How does a small protein hold on to the exposed edge of a β-sheet? The edge offers backbone groups that can hydrogen-bond to another strand, while the side chains around it mix oily, polar and charged surfaces. A binder must repay the cost of displacing water from whatever it covers.

Our target is the gliding motility lipoprotein GldH from Flavobacteriaceae: MITNNKRNLFKFVALSTVMAFTACTTTDFFNEYKSLPDGWKKSEPTVFDFESLDTITKHDAYINIRTKSDYPYSNLFLIVKMFPPEGVATVDTLQYQMANADGTMLGTGFTDVKEHKLIWRKKVVFKKQGVYKIEVEHAMRKVNEVKGDAVLNGITEIGLQVQ

We start from this 75-residue minibinder: EEDEEFSFRFPYNGVEFEYSYSADEELDFEELYEKFKKKMKFDDDEEEEERFRRRFRQLVEIGEEEKDFFEEEEQ

The two are predicted to dock like this:
């Protein structure tokens, strides 16, 4: 009885160790951030380039946003354009919740800087071999602004993460 | 299959909404809104439903303005 319990405990610990190592070695296909030290102008999209040679693998792609406490909105509108190496570009218009109903910022983190992992596309396949360009721009407006180069404050970094 | 040129993506309260369309498709806001409203459960929360409608209208307006700019640049 006691000997069997020790063997089962050993197997259980070994399984847990393997799972932990696997989780620690997960590698993104692409993961880069750009800094926005002077705010984010609508006319200056954040640009990411990556090469894909695999035309079969399905990826989950995220726009990662780091916010400070002075971010002024409870939501975020984004426009994400994908320019494949050949063929037609695509334009995605996205809206995300950034705060709870009580006004507290969503996201994770110990400080006033919060990280938001925002799904852009699930199970996307990069069907053509070559370099893809991704342009990310905000589409936030003040209620009374019709036009102009709107500058969005309170976002310190924008990342593209492709798993 | 080929991707559509334009899409809306609207994750809201744990429900994901997506609608893809081509450049020559004319969108009807009321038709799209009713289609997505059926997926939502507002539990008689009129403020939440109004916020959902307002944000969805803004999304469609932004996407259509961007479509117009994108097509104009290609000409």
């Amino acid at each position: 009885m006691i000997t069997n319990n020790k063997r089962n405990l050993f197997k259980f610990v070994a399984l847990s160790t393997v799972m932990a190592f696997t989780a620690c070695t997960t590698t993104d296909f692409f993961n880069e951030y750009k800094s926005l030290p002077d705010g984010w102008k609508k006319s200056e999209p954040t640009v990411f380039d990556f090469e894909s040679l695999d035309t079969i693998t399905k990826h989950d792609a995220y726009i990662n946003i780091r916010t400070k406490s002075d971010y002024p909105y409870s939501n975020l509108f984004l426009i994400v354009k994908m320019f494949p190496p050949e063929g037609v570009a695509t334009v995605d218009t996205l809206q995300y919740q950034m705060a709870n109903a009580d006004g507290t910022m969503l996201g994770t983190g110990f400080t006033d800087v919060k990280e938001h992992k925002l799904i852009w596309r699930k199970k996307v396949v990069f069907k053509k071999q070559g370099v893809y360009k991704i342009e990310v721009e905000h589409a936030m407006r003040k209620v009374n602004e019709v036009k102009g180069d709107a500058v969005l404050n309170g976002i310190t970094e924008i990342g593209l993460q492709v798993q | 299959e080929e991707d559509e040129e334009f899409s809306f993506r609207f994750p809201y309260n744990g429900v994901e909404f997506e609608y893809s369309y081509s450049a020559d498709e004319e969108l009807d806001f009321e038709e799209l809104y009713e289609k997505f409203k059926k997926k939502m459960k507002f539990d008689d929360d009129e403020e939440e439903e109004e916020r959902f409608r307002r944000r969805f209208r803004q999304l469609v307006e932004i996407g259509e303005e961007e479509k117009d700019f994108f097509e104009e640049e290609e000409q």

The binder lays its first strand along target residues Val91 to Gln97 and rests its second helix on the sheet near target Phe77 and Ile79. All structures and binding changes here are computed by modelling the interface, and none is measured. Each candidate is made from, and compared with, the best design so far, called the reference. Mutations are always in the binder; residues numbered 74 or above in this discussion belong to the target.

## Candidate 1

Problem: What is the expected effect of Pro11→Gln + Asn13→Asp on binding?

Solution: They are expected to enhance it. Pro11, in the first strand, rests against target Tyr96 but has no backbone NH to donate. Gln11 keeps that contact and adds backbone hydrogen bonds with Gln95 and Gln97. In the following loop, Asp13 keeps the backbone bond to Gln97 but loses asparagine's side-chain bond, and binder Tyr12 also leaves Gln97. Longer strand pairing plausibly explains the gain, though neither mutation is tested alone. Both are carried into the new reference.

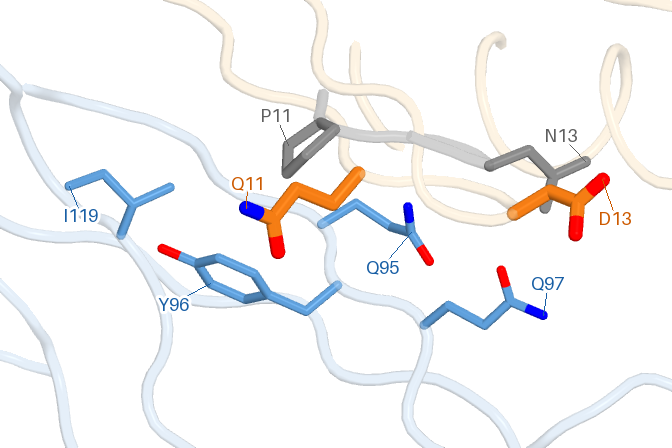
Pro11→Gln + Asn13→Asp beside target Gln95, Tyr96 and Gln97, with old side chains gray, new ones orange and target residues blue. Here and below, any dashes link polar atoms that lie close in one sampled model; the text goes by what most predictions agree on, which may be fewer bonds.

## Candidate 2

Problem: Should the Glu16→Arg variant bind worse than the reference?

Solution: Yes, it is predicted to bind worse. Glu16, on the second strand, only grazes target Ile119. Arginine makes fuller contact there, but binder Gln11 loses its Tyr96 contact and its backbone pairing with Gln97. A positive charge may also be unwelcome near target Lys122. Glu16 stays.

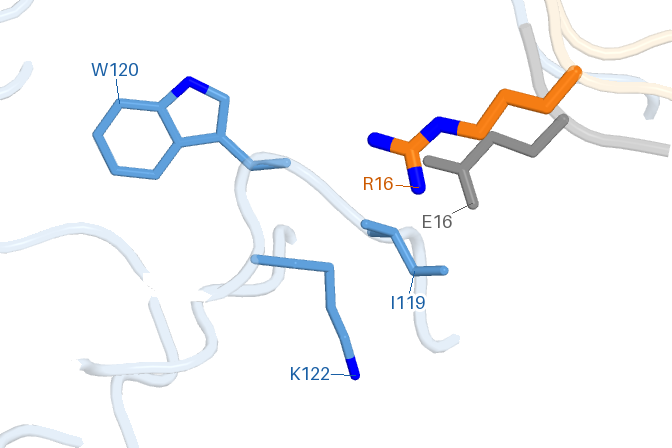
Glu16→Arg with target Ile119, Trp120 and Lys122.

## Candidate 3

Problem: What is the expected binding outcome of Phe10→His + Gly63→Leu?

Solution: Probably much diminished binding. In the first strand, His10 still lies against target Gln95 and adds a hydrogen bond to it. On the second helix, Leu63 presses on Thr93, which glycine hardly reaches. Yet binder Glu5, Gln11 and Glu66 all lose contacts. The leucine may be wedging the helix away, although the histidine could share the blame. Neither is kept.

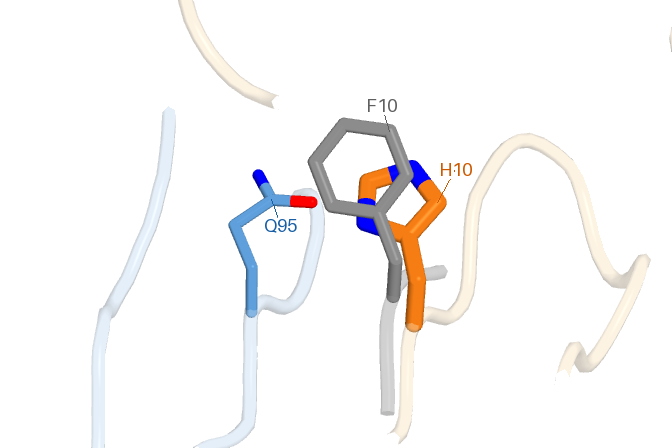
Phe10→His next to target Gln95.

## Candidate 4

Problem: Does Ser7→Glu + Asp13→Ser retain less affinity than the reference?

Solution: Yes, the model predicts less. Ser7, in the middle of the paired strand, hydrogen-bonds to target Asp92. Glutamate preserves the backbone pairing and gains a salt bridge with Arg121, but replaces the bond to Asp92 with a close approach of like charges. Ser13 keeps the loop's bond to Gln97. The repulsion is a likely cost, and the reference stands.

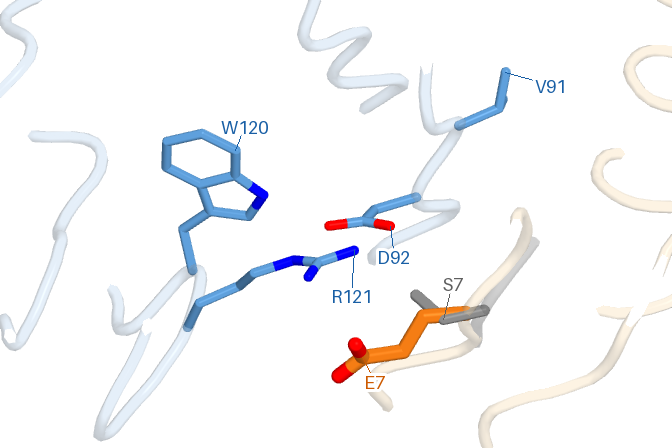
Ser7→Glu among target Val91, Asp92 and Arg121.

## Candidate 5

Problem: Is Ser7→Lys + Phe8→His affinity-enhancing, affinity-reducing or neutral?

Solution: Affinity-reducing, by prediction. Lysine might seem a natural partner for target Asp92, but the binder shifts and Lys7 finds no stable contact. His8 only brushes Thr93, which phenylalanine covers. Binder Glu5 and Phe6 let go of Val91, and Gln11 now pairs with Thr93, suggesting that the strand slips out of register. We discard both mutations.

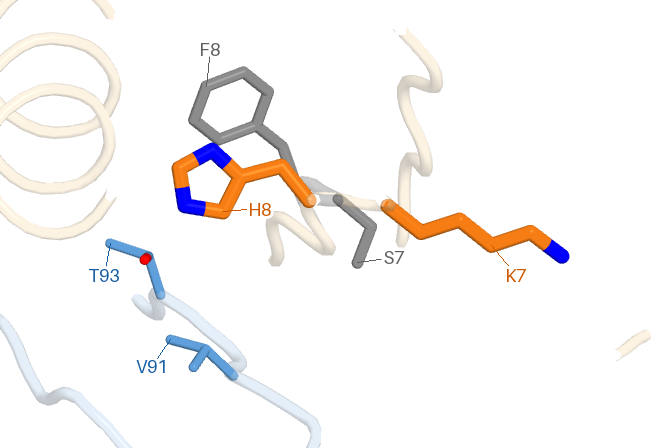
Ser7→Lys + Phe8→His near target Val91 and Thr93, with the old binder superimposed on the new pose.

## Candidate 6

Problem: After Glu66→Tyr, does binding go down?

Solution: Yes, predicted binding goes down. Glu66, on the second helix, touches target Ile79 and forms a salt bridge with Lys81, but sits close to the like-charged Glu137. Tyrosine replaces that repulsion with a hydrogen bond, while giving up the salt bridge, and binder Ile62 loses touch with Ile79. Those losses apparently outweigh the relief, so Glu66 stays.

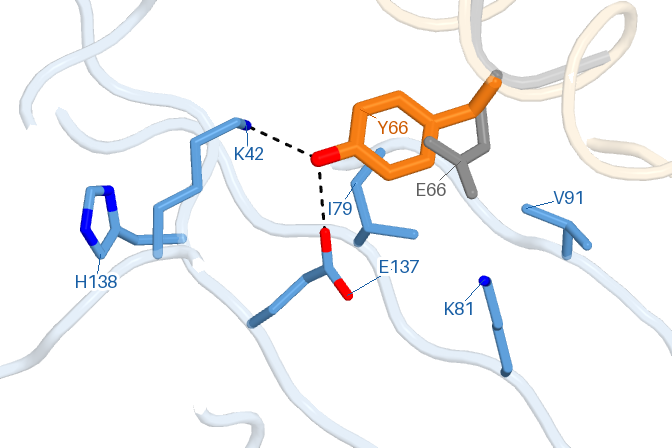
Glu66→Tyr among target Ile79, Lys81 and Glu137.

## Candidate 7

Problem: What effect should we expect from Glu5→Gly + Leu59→Gln?

Solution: Binding is expected to diminish. Gly5 keeps the first strand's backbone bond with target Val91 but has no side chain to meet Val88. On the helix, Leu59 nestles among Phe77, Thr93, Leu94 and Gln95. Glutamine hydrogen-bonds to Gln95 and the Thr93 backbone but loses the close fit against Thr93 and Leu94. Burying an amide may repay less than burying leucine, and glycine may loosen the strand. Neither goes forward.

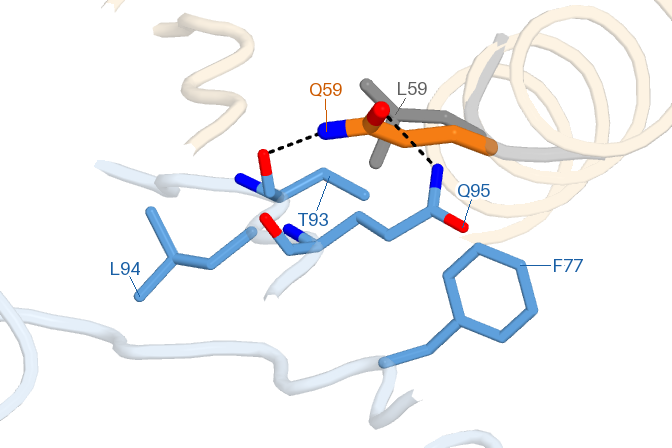
Leu59→Gln with target Phe77, Thr93, Leu94 and Gln95.

## Candidate 8

Problem: Should Phe10→Ile + Ile62→Gln bind worse than the reference?

Solution: Yes, far worse in the model. Ile10 maintains the strand's contact with target Gln95. On the helix, Ile62 touches Phe77, Ile79, Thr93 and Ala139, whereas glutamine abandons Phe77 and Ile79, the most hydrophobic of them. Binder Glu66 also loses its salt bridge with Lys81. Uncovering the oily patch is a plausible cause, though the pair cannot prove it. The reference is unchanged.

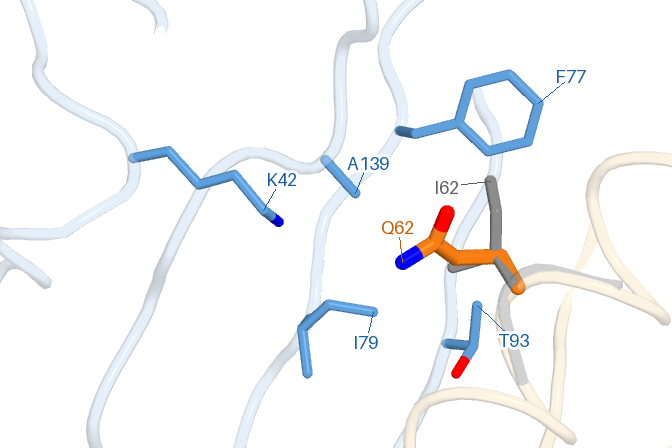
Ile62→Gln with target Phe77, Ile79, Thr93 and Ala139.

## Candidate 9

Problem: What is the likely binding outcome of Ser7→Tyr + Phe10→Leu?

Solution: Probably greatly diminished binding. Tyr7 keeps the strand paired and spreads over target Asp92, Leu94 and Arg121, but forfeits serine's hydrogen bond to Asp92. Leu10 scarcely reaches Gln95, and binder Gln11 and Leu59 lose contacts with that residue too. The larger side chain at position 7 may be hard to accommodate, but we cannot separate the two effects. Both are dropped.

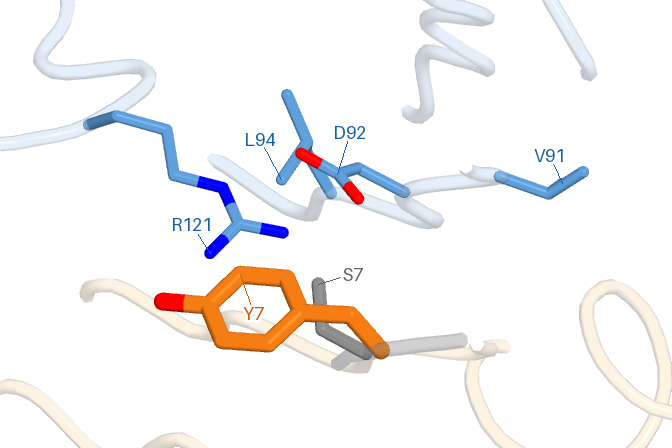
Ser7→Tyr beside target Asp92, Leu94 and Arg121.

## Candidate 10

Problem: Does the Glu1→Phe variant retain less affinity?

Solution: No, its predicted affinity is about the same. Glu1, at the loose amino terminus, has no lasting target contact, and phenylalanine merely skims Lys127. A new salt bridge from binder Asp3 to Lys127 brings no clear benefit, perhaps because exposed ion pairs compete with water. We keep the reference.

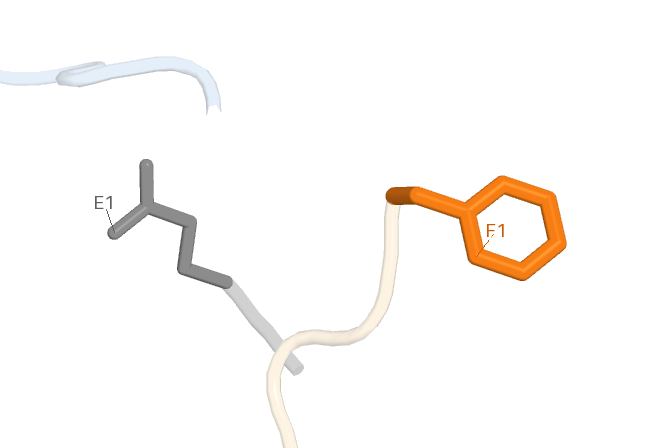
Glu1→Phe, with the old binder superimposed on the new pose and no target residue near enough to draw.

## Candidate 11

Problem: How would you classify Asp3→Asn: enhancing, reducing or neutral?

Solution: Neutral, according to the prediction. Neither side chain in this terminal loop holds a contact with the target, so removing the charge presumably matters little. Asp3 stays.

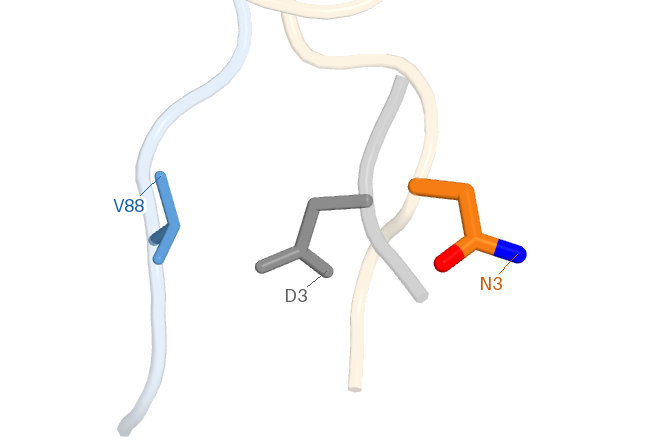
Asp3→Asn near target Val88.

## Candidate 12

Problem: Does binding go down after Arg9→Tyr?

Solution: No, it is predicted to go up. Arg9, in the paired strand, touches target Leu94 and hydrogen-bonds to the Trp120 backbone. Tyrosine gives up that bond but keeps the backbone pairing with Thr93 and Gln95, and lies against Leu94, Tyr96 and Ile119 together. A broad ring seems to suit this hydrophobic cluster better than a flexible, charged chain. Tyr9 joins the reference.

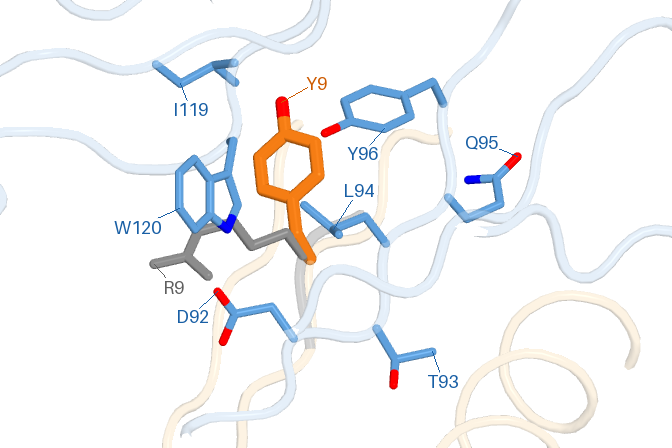
Arg9→Tyr among target Leu94, Tyr96, Ile119 and Trp120.

## Candidate 13

Problem: What is the expected effect of Phe42→Leu + Phe70→Trp?

Solution: They are expected to enhance binding. Position 42 is in a binder loop and has no steady target contact with either residue. Late in the second helix, Phe70 touches target Ala89 and Val91, while tryptophan keeps only Val91. These contacts do not explain the gain. A subtle reseating may, since binder Gln11 regains backbone pairing with Gln97, Tyr12 returns to Gln97, and Arg55 meets Phe77. Both mutations enter the reference.

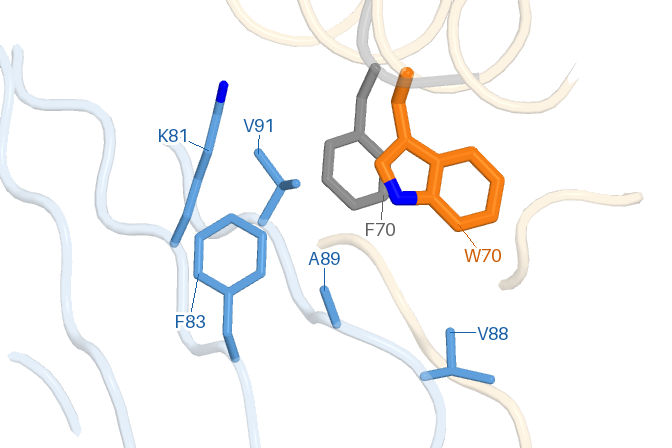
Phe70→Trp near target Lys81, Ala89 and Val91.

## Candidate 14

Problem: Should Phe10→Val + Glu65→Val bind worse than the reference?

Solution: No, it is predicted to bind about as well. Val10 makes only glancing contact with target Gln95, and Val65 loses the helix's salt bridge with Arg141. Neither original contact therefore looks essential, which cautions us against blaming the earlier large drops on the loss of Phe10 alone. The reference is retained.

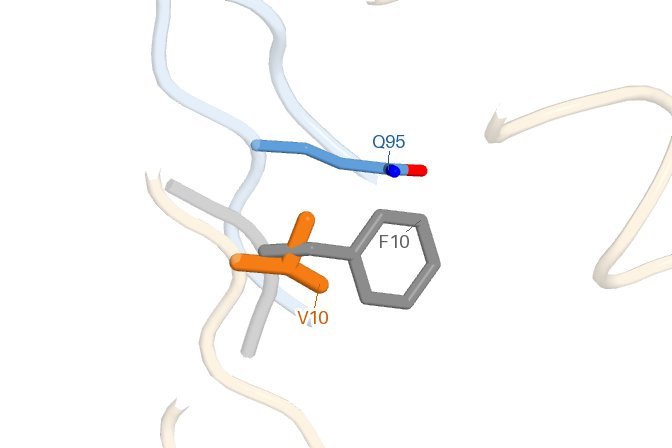
Phe10→Val next to target Gln95.

## Candidate 15

Problem: What binding outcome do you expect from Tyr9→Val + Glu66→Asn?

Solution: Probably diminished binding. Val9 keeps the strand pairing and touches target Leu94, but cannot reach Tyr96 or Ile119. On the helix, Asn66 escapes Glu137, touches Val91 and hydrogen-bonds to Thr93, yet loses the Lys81 salt bridge. Each loss agrees with an earlier single mutation, so both may contribute. Neither is kept.

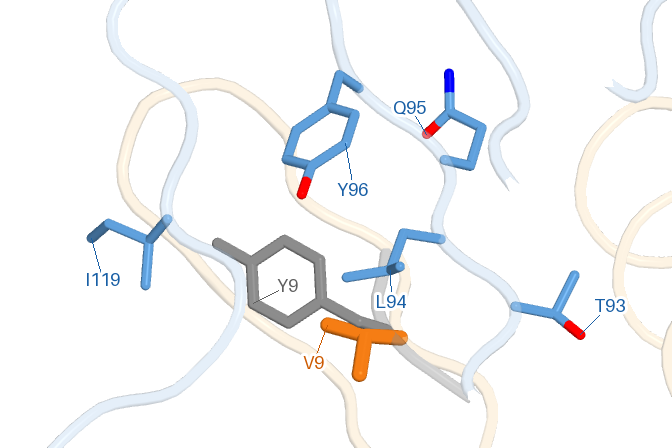
Tyr9→Val with target Leu94, Tyr96 and Ile119.

## Candidate 16

Problem: Does the Gly63→Val variant retain less affinity than the reference?

Solution: Yes, it is predicted to retain less. Like leucine earlier, valine bears on target Thr93, which glycine hardly touches. Binder Arg55 loses contact with Phe77 and Gln95, and Glu16 loses a salt bridge that it makes with Lys122 in the reference. This isolated change suggests that glycine lets the helix sit close to the sheet. Gly63 stays.

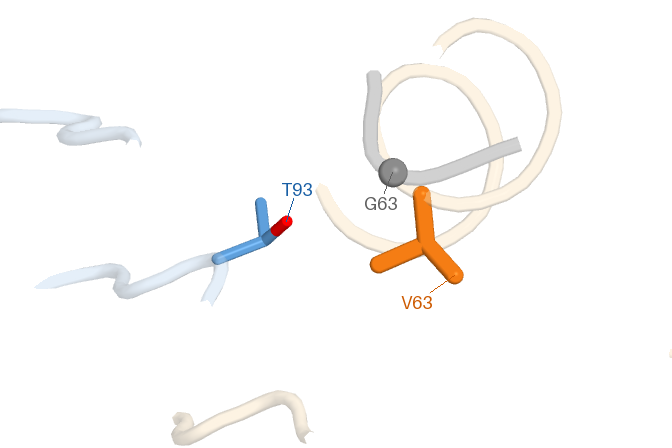
Gly63→Val against target Thr93.

## What the target asks of a binder

The best design is candidate 13, carrying Arg9→Tyr + Pro11→Gln + Asn13→Asp + Phe42→Leu + Phe70→Trp. It is predicted to bind far better than the starting design, with a confidently modelled interface.

Its sequence is: EEDEEFSFYFQYDGVEFEYSYSADEELDFEELYEKFKKKMKLDDDEEEEERFRRRFRQLVEIGEEEKDFWEEEEQ

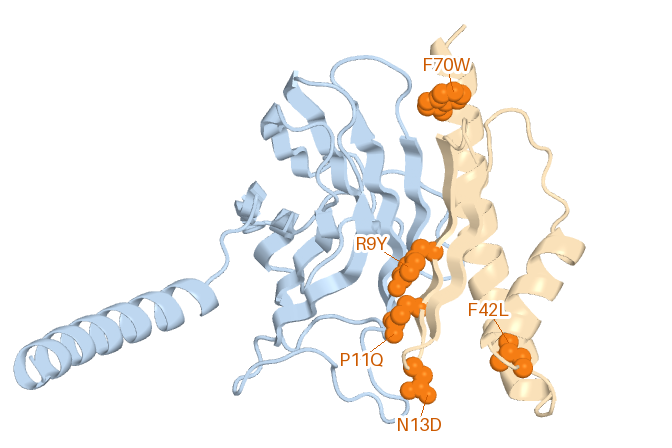
The final complex, with the target pale blue, the binder pale orange and side chains that differ from the start as orange spheres.

The predictions favor continuous backbone pairing between binder positions 5 to 11 and target Val91 to Gln97, with a residue at 11 that can donate a backbone hydrogen bond. They favor an aromatic ring at 9 across target Leu94, Tyr96 and Ile119. Small, polar Ser7 beside Asp92 also appears preferred, though it is only ever replaced alongside another mutation.

On the helix, the predictions favor glycine at 63 over Thr93 and, again on paired evidence, hydrophobic Leu59 and Ile62 over the Phe77 and Ile79 patch. Trp70 against Val91 is favored in combination with Leu42. Glutamates suit positions 66 and 16, opposite target Lys81 and Lys122, whereas positions 1, 3, 10 and 65 tolerate at least some change.

The changes to avoid, by these predictions, are bulk at 63, long or charged side chains at 7, polar groups on the oily patch, and new contacts that come at the expense of strand pairing or the Lys81 salt bridge.